Mutations in a helical minibinder against a staphylococcal DUF669 protein

A tryptophan on a short stretch of helix was the most distinctive residue of this site on the target, a DUF669 domain-containing protein from Staphylococcaceae. Around it, strands and loops presented a mixture of nonpolar, polar and charged groups.

Target sequence: MKMTIDFTNAKEQGNFLPAGKHTVKIKNIEGKETQNGHPQLIITFVDANGREFTHYQLANFEHDWVKNWFYNFTKNAGLPVKKENFSFDTNDLVGKPIFVDVQREYNDYSDKYVNRLKYTAKYEKDKADQWNEEYPISEEEKLFKAKQNGGSESNAGNSNNNPFANASGPIDISDSDLPF

Starting binder: GPSPEEQERLDEEIDRMVRQALQGFEEAENVEDIEDIIRFIEELVADNERMRRRYRRILEELREILERRKRQ

The predicted pose of the binder on its target:
């Protein structure tokens, strides 16, 4: 039986890394400035299944707490860092394995739950089994989604299949995982 | 002045930077970094009344934490 369906308004289901502890590779790093002139890096992580997570990181190196983040990040990505003047090319990070802890967090400015990089850890093959865990959707987030759907619990109940139900459309990953 | 869309993007960028600074605050171990983070947030929001109001209580709480840490 042949079927014909009008997919003109069809939406893609995103392939996003959910909140959890994951083994990933650094897929890409892009330099950017905010509109106010603050330097930042856009860092994209990808797991073995092609699920992606993008982190925006301040790169204002006049701040010691920013330098400390980069010290730990580059060390965890396997660069030979030392507590001295250190130079690296961001391309040297691309393809490096790393562990990431991604947390689900309510952003009251955007009125959405978003994924946030909590911390990174150095990849170790014998610890990879510990970095393969997805966090369950919190009861608070389930209630938040119910309120957006008219105040009744109408969540399809399968939070693991669609952690981005609050995002509008399948291509609108930026609202769920990139809180700009 | 900026368009409504430009203002929203500016506000979103500020919010993202504030949240990164707050994460840095959670990880900071010394008073100097804590104070630098607070000043950084204050400067980010200084010329944006909506964002100043939004983060006022948070900044008050952070300054209270700073003062307690200075007394230790």
């Amino acid at each position: 039986m042949k079927m014909t369906i009008d997919f003109t308004n069809a939406k893609e289901q995103g392939n996003f890394l959910p909140a959890g502890k994951h083994t990933v590779k650094i897929k890409n790093i892009e330099g950017k400035e905010t509109q106010n002139g603050h330097p930042q890096l856009i860092i994209t992580f990808v797991d073995a299944n092609g699920r992606e997570f993008t982190h925006y990181q301040l790169a204002n190196f006049e701040h010691d707490w920013v330098k400390n983040w980069f010290y730990n990040f580059t060390k965890n990505a396997g660069l030979p860092v030392k507590k001295e003047n250190f130079s690296f090319d961001t391309n040297d990070l691309v393809g490096k394995p790393i562990f990431v802890d991604v947390q689900r967090e309510y952003n009251d400015y955007s009125d959405k739950y978003v994924n946030r990089l909590k911390y990174t850890a150095k990849y170790e093959k014998d610890k990879a089994d510990q970095w393969n865990e997805e966090y369950p959707i919190s009861e608070e987030e389930k209630l938040f989604k119910a309120k957006q759907n008219g105040g009744s619990e109408s969540n399809a109940g399968n939070s693991n299949n669609n952690p981005f139900a609050n995002a509008s459309g399948p291509i609108d990953i930026s609202d769920s995982d990139l809180p700009f | 002045g900026p368009s409504p869309e430009e203002q929203e993007r500016l506000d979103e960028e500020i919010d993202r930077m504030v949240r990164q600074a707050l994460q840095g605050f959670e990880e900071a171990e010394n008073v100097e970094d804590i104070e630098d983070i607070i000043r950084f947030i204050e400067e980010l929001v200084a010329d944006n009344e909506r964002m100043r109001r939004r983060y006022r209580r948070i900044l008050e709480e952070l300054r209270e934490i700073l003062e307690r840490r200075k007394r230790q």

All structures were computer models, and all effects on binding were predicted from them rather than measured.

The binder's first helix initially ran from the target's Q35 loop across strand residues Y56 to L58 and R116 to K118. Its second helix met target H38, H63 and W65, and its third reached target D108 and Y109. Each trial mutated the best binder so far, called the baseline. Mutated residues always belong to the binder, and their contact partners to the target.

Trial 1 introduced E8A/M17L/R19Y into the first helix. E8 had grazed Y109, M17 had rested on T34, H38 and L58, and R19 had hydrogen-bonded to N107. Predicted binding was essentially unchanged, and the baseline stayed. In a shifted pose, L17 kept H38 and L58, while Y19 bonded to E105 and lay against R116 and P170. Gains and losses may have cancelled.

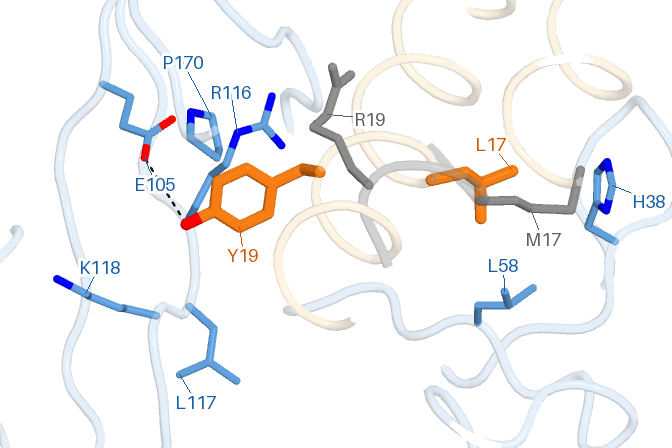
R19Y and M17L near target H38, L58, E105 and R116, with old side chains gray, new ones orange and target residues blue. These views use one predicted model apiece and draw its polar contacts as dashes; the text counts only contacts that most of the models share.

Trial 2 tested A21L/Q23K/D33L. A21 had touched W65, Q23 had bonded to R116 and the backbone of L117 and K118, and D33 had sat near the similarly charged D64. The variant was far inferior by the score. It could not be placed reliably, but leucine at position 21 may have been too bulky beside W65.

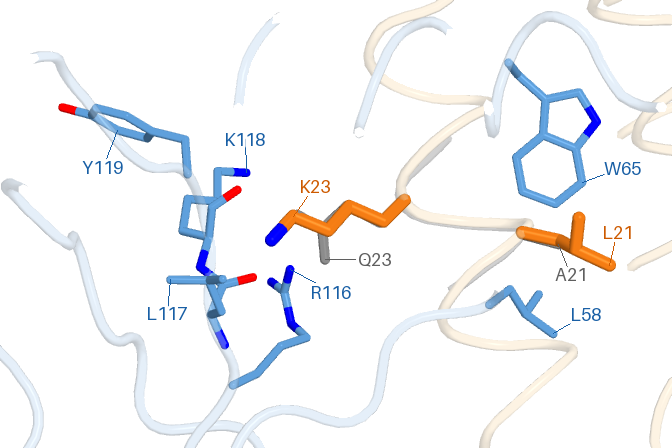
Q23K and A21L laid onto the earlier pose, near target W65, R116 and K118.

Trial 3 combined E8A/R16H/Q20N. E8 had brushed Y109, R16 had lain against Y56 and F180, and Q20 had contacted Q57 and L58 while bonding to the backbone of Y56 and L58. Predicted binding was stronger, and this became the baseline. A8 had no steady partner, H16 added P179, and the shorter N20 preserved the backbone bonds. Binder E13 and R19 gained salt bridges to target K32 and E105, although binder Q23 lost its bond to L117. Shorter, less flexible side chains may have fitted the strand more easily, but no mutation was isolated.

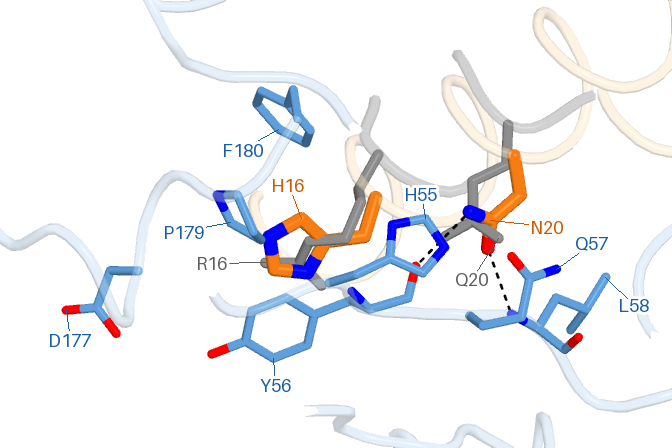
Q20N and R16H with target Y56, Q57, L58, P179 and F180.

Trial 4 applied N20S/A21L/L44A, where N20 had held the strand backbone, A21 had met W65 and L44 had touched H38. Predicted binding was much weaker, and no dependable pose emerged. Serine may have been too short to replace the amide, and the recurrence of A21L again suggested crowding at W65.

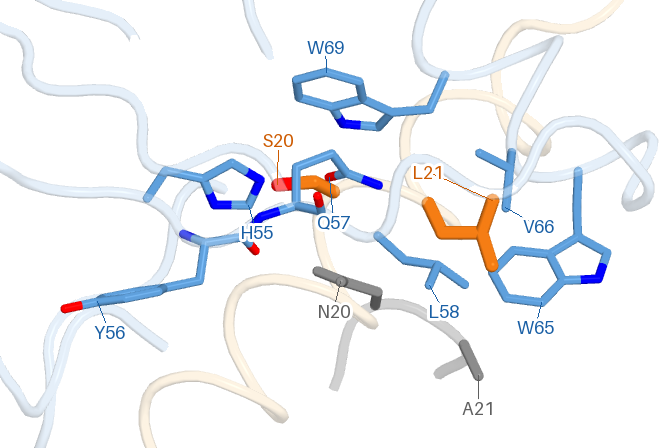
N20S and A21L laid onto the earlier pose, near target Y56, L58 and W65.

In trial 5, D11E/H16Q/D33T replaced D11 against Y109, H16 against Y56, P179 and F180, and D33 near D64. The variant was level with the baseline by the score and was not kept. The pose moved, with E11 bonding to Y109, Q16 bonding to target Q40 while retaining Y56, and T33 meeting W65. New hydrogen bonds and the removal of a like-charge pair thus brought no net benefit.

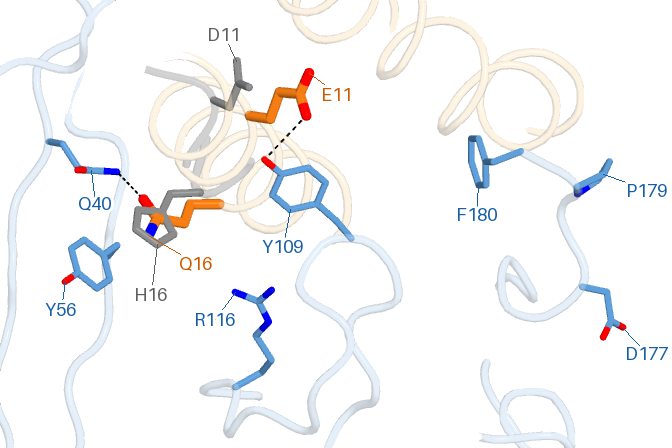
H16Q and D11E with target Q40, Y56, Y109 and F180.

Trial 6 made R9E/Q23I/D36Y. R9 had skimmed Q35, Q23 had bonded to R116 and the K118 backbone, and D36, on the second helix, had bonded to H63 and W65. By the score, the result was greatly inferior, and its placement was uncertain. A compact carboxylate can accept hydrogen bonds from both rings, an arrangement that tyrosine probably could not reproduce.

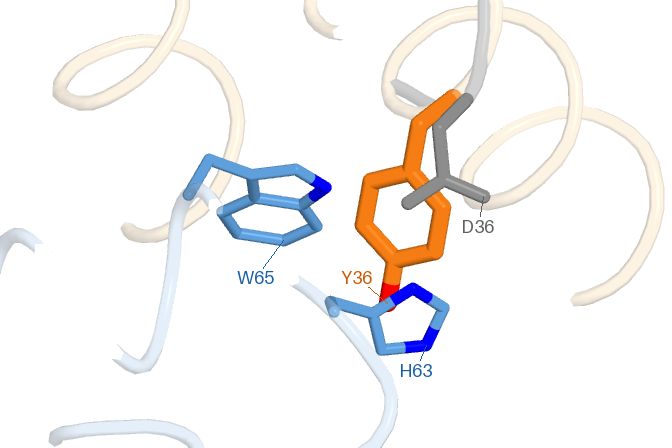
D36Y laid onto the earlier pose, beside target H63 and W65.

Trial 7 placed L10T/D15I/G24I along the first helix. L10 had leaned on Q35, D15 had bonded to N107 and touched F180, and G24 had scarcely reached W65. Much weaker binding was predicted. T10 bonded to Q35, I15 met Y109 and I24 met W65, but the bond from position 15 to N107 disappeared, as did binder E13's salt bridge to K32. Added nonpolar contact apparently did not compensate for the lost polar pairings.

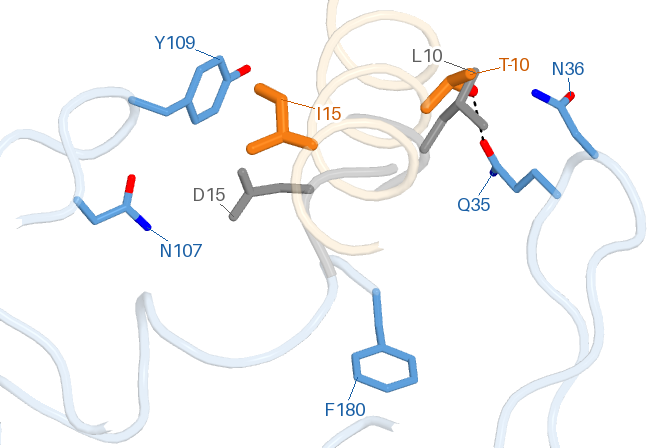
D15I and L10T with target Q35, N107, Y109 and F180.

Trial 8 carried E13A/H16M/M51V. E13 had paired with K32, touched T34 and bonded to the Q35 backbone; H16 had met Y56, P179 and F180; and M51, on the third helix, had grazed Y109. This variant proved far inferior by the score. A13 had no steady contact, M16 kept only Y56, and V51 settled against Y109. Binder D15 also lost its bond to N107, so weakened polar anchoring of the first helix was a plausible cause.

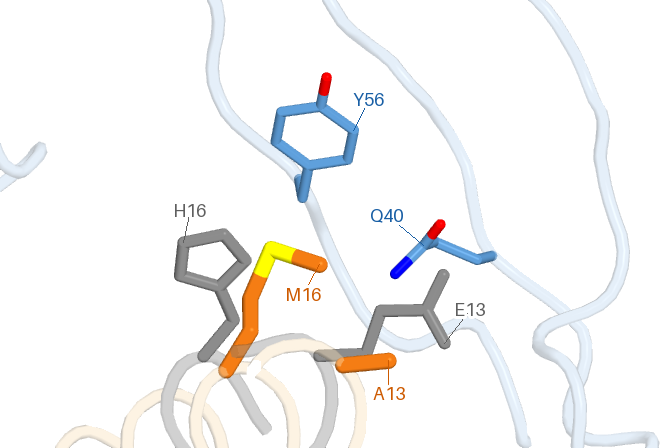
H16M and E13A, with the old binder laid onto the new pose, near target Q40 and Y56.

Trial 9 examined M17L/R19Y/D33M. M17 had contacted T34, H38 and L58, R19 had engaged E105 and N107, and D33 had remained close to D64. The variant was superior by the score and became the baseline. L17 retained H38 and L58, Y19 lay against R116 and L117 and bonded to the L117 backbone, and M33 rested on W65. Binder N20 also gained a bond to Q57. Exchanging a repelled charge for a nonpolar neighbor of the tryptophan may have helped. However, neither D33T in trial 5 nor M17L/R19Y in trial 1 had accompanied a gain, so the benefit may have depended on methionine or on the combination.

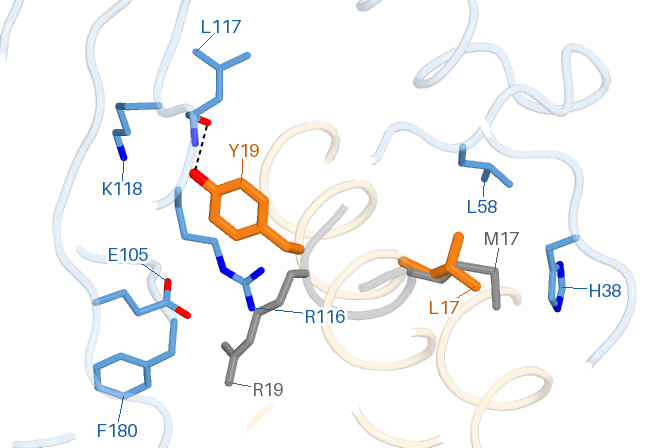
R19Y and M17L with target H38, L58, R116 and L117.

Trial 10 introduced D11N/E27A/I37V. Neither D11 nor E27 had a steady partner, whereas I37 had touched W65. Predicted binding hardly moved, leaving the baseline in place. N11 brushed Y109, A27 stayed free and V37 still reached W65, suggesting that a smaller branched side chain sufficed there.

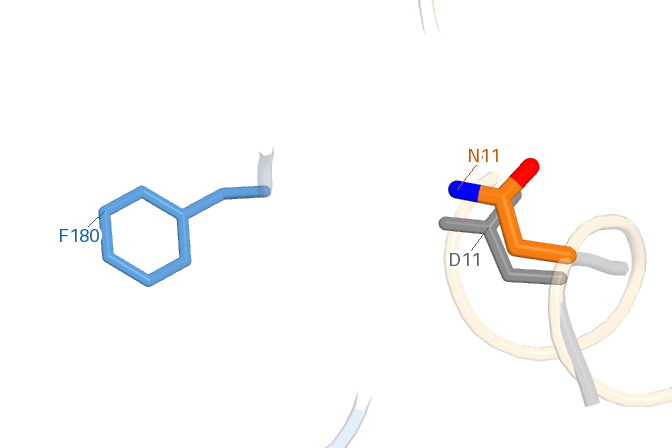
D11N with target F180.

Trial 11 tested P2L/E13D/A46E. Only E13 had been steadily engaged, with K32, T34 and Q35. The score showed no clear difference, and the baseline was retained. L2 grazed Q35 and E46 found no partner. D13 kept the salt bridge and the Q35 backbone bond, so the shorter acid appeared to do the same job.

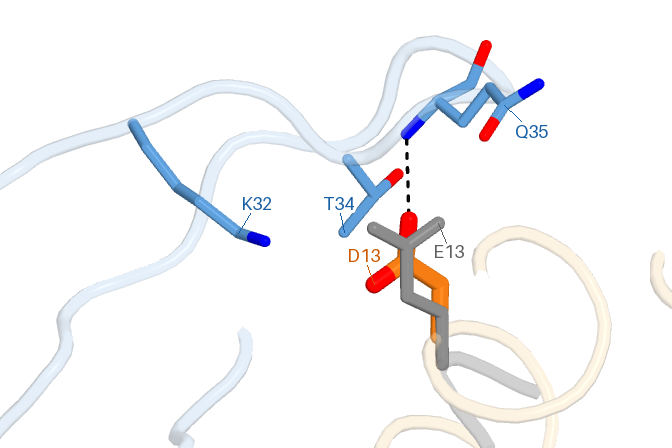
E13D with target K32, T34 and Q35.

In trial 12, D15L/L22A/D36L replaced the aspartates that had bonded to N107 and to H63 and W65, along with L22, which had no lasting target contact. Predicted binding was far weaker, with no reliable pose. Leucine side chains cannot form hydrogen bonds, which may explain the loss, although L22A could also have affected the binder's fold.

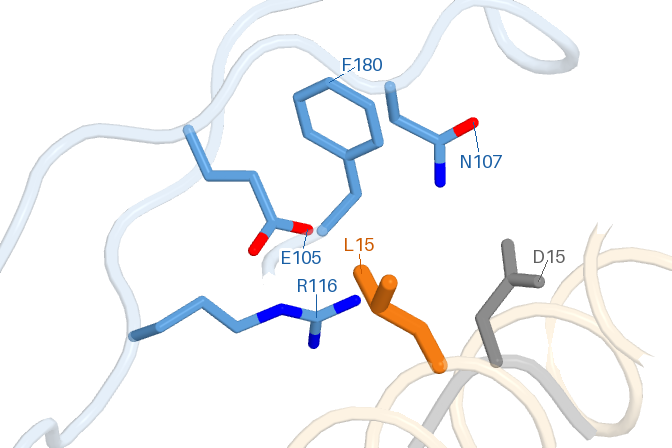
D15L laid onto the earlier pose, near target E105, N107 and R116.

Trial 13 combined D11N/I37V/I58T. I37 had rested on W65, while D11 and I58 had lacked steady partners. The variant was comparable by the score and was not adopted. V37 kept W65 and T58 remained unengaged. N11 bonded to Y109, a gain perhaps offset by binder R54 losing its bond to N107.

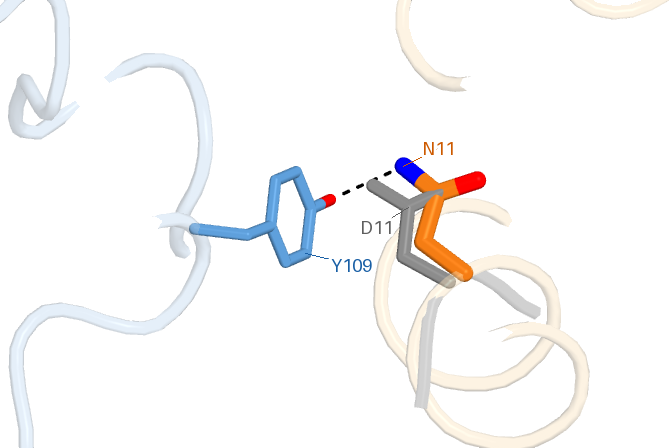
D11N beside target Y109.

Trial 14 applied D11N/E13D/Q23V. D11 had been free, E13 had engaged K32, T34 and Q35, and Q23 had bonded to the backbone of L117 and K118. Binding was predicted to be about the same, so the baseline stood. N11 bonded to Y109, D13 kept T34 and the Q35 backbone but lost K32, and V23 only skimmed W69. The salt bridge and the Q23 bonds therefore seemed dispensable in this setting.

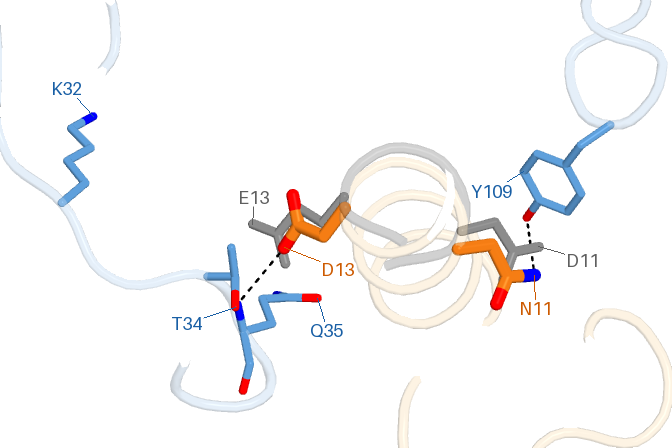
E13D and D11N with target K32, T34, Q35 and Y109.

Trial 15 made E13T/E29Y/F40V. E13 had held K32, T34 and Q35, loop residue E29 had been free, and F40 had nestled among H38, L58, H63 and W65. The design was markedly inferior by the score and could not be positioned with confidence. Valine probably left much of the aromatic ring's space empty, though losing the acid at position 13 may also have mattered.

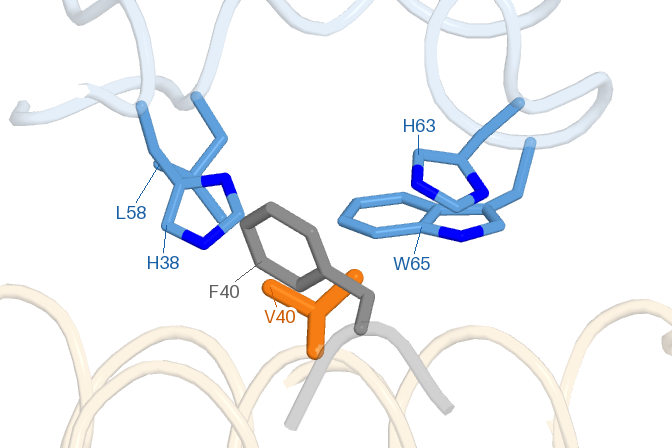
F40V among target H38, L58, H63 and W65.

Trial 16 examined D15L/N20E/D36A. D15 had bonded to N107, N20 to Q57 and the backbone of Y56 and L58, and D36 to H63 and W65. Predicted binding became much weaker. In a displaced pose, L15 touched Y109, A36 lost steady contact, and E20 bonded to target Q40 and the L58 backbone but no longer to Y56 or Q57. Binder E13, L17 and Y19 also lost contacts, suggesting that the replaced polar residues had helped align the whole interface.

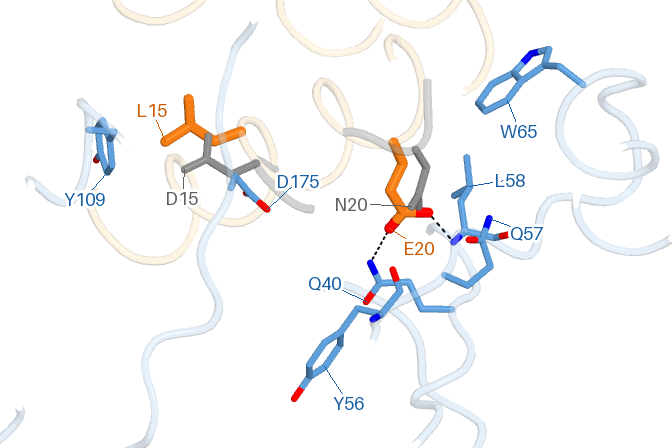
N20E and D15L with target Q40, Y56, Q57, L58 and Y109.

Trial 17 tested M33T/L44A/I58T. M33 had lain on W65 and L44 on H38, while I58 had no steady partner. The score was effectively unchanged, and the variant was not carried forward. T33 still met W65, A44 and T58 made no lasting contact, and binder E27 gained a bond to target N68. The L44 contact seemed to be minor or replaceable.

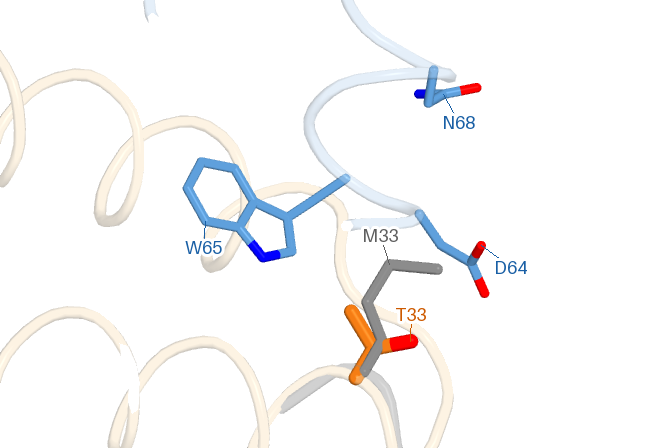
M33T with target D64, W65 and N68.

The best design came from trial 9 and carried E8A/R16H/M17L/R19Y/Q20N/D33M. It was far superior to the start by the score, and its interface was modelled with confidence.

Final binder: GPSPEEQARLDEEIDHLVYNALQGFEEAENVEMIEDIIRFIEELVADNERMRRRYRRILEELREILERRKRQ

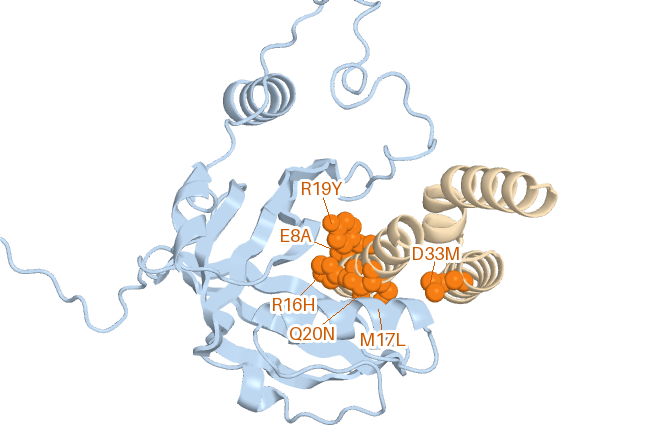
The final complex, with the target pale blue, the binder pale orange and side chains that differ from the start as orange spheres.

The predictions favored a nonpolar patch against target H38, L58 and W65, aligned by short polar side chains, although grouped mutations left individual contributions uncertain. On the binder, the patch comprised an aromatic F40, leucine at 17, a small A21, isoleucine or valine at 37, and an uncharged methionine or threonine at 33. The favored polar anchors were an acid at 13 for the target's Q35 backbone, aspartate at 15 for N107, an amide at 20 for the Y56 to L58 strand, and aspartate at 36 for H63 and W65. In the best design, binder H16 and Y19 added rings against target Y56 and R116.

The predictions disfavored combinations that enlarged binder A21, shrank F40, put serine or glutamate at 20, or removed the acids at 13, 15 or 36. Some changes at binder positions 11, 23 and 44 were tolerated, but extra hydrogen bonds to target Y109 brought no clear gain in predicted binding.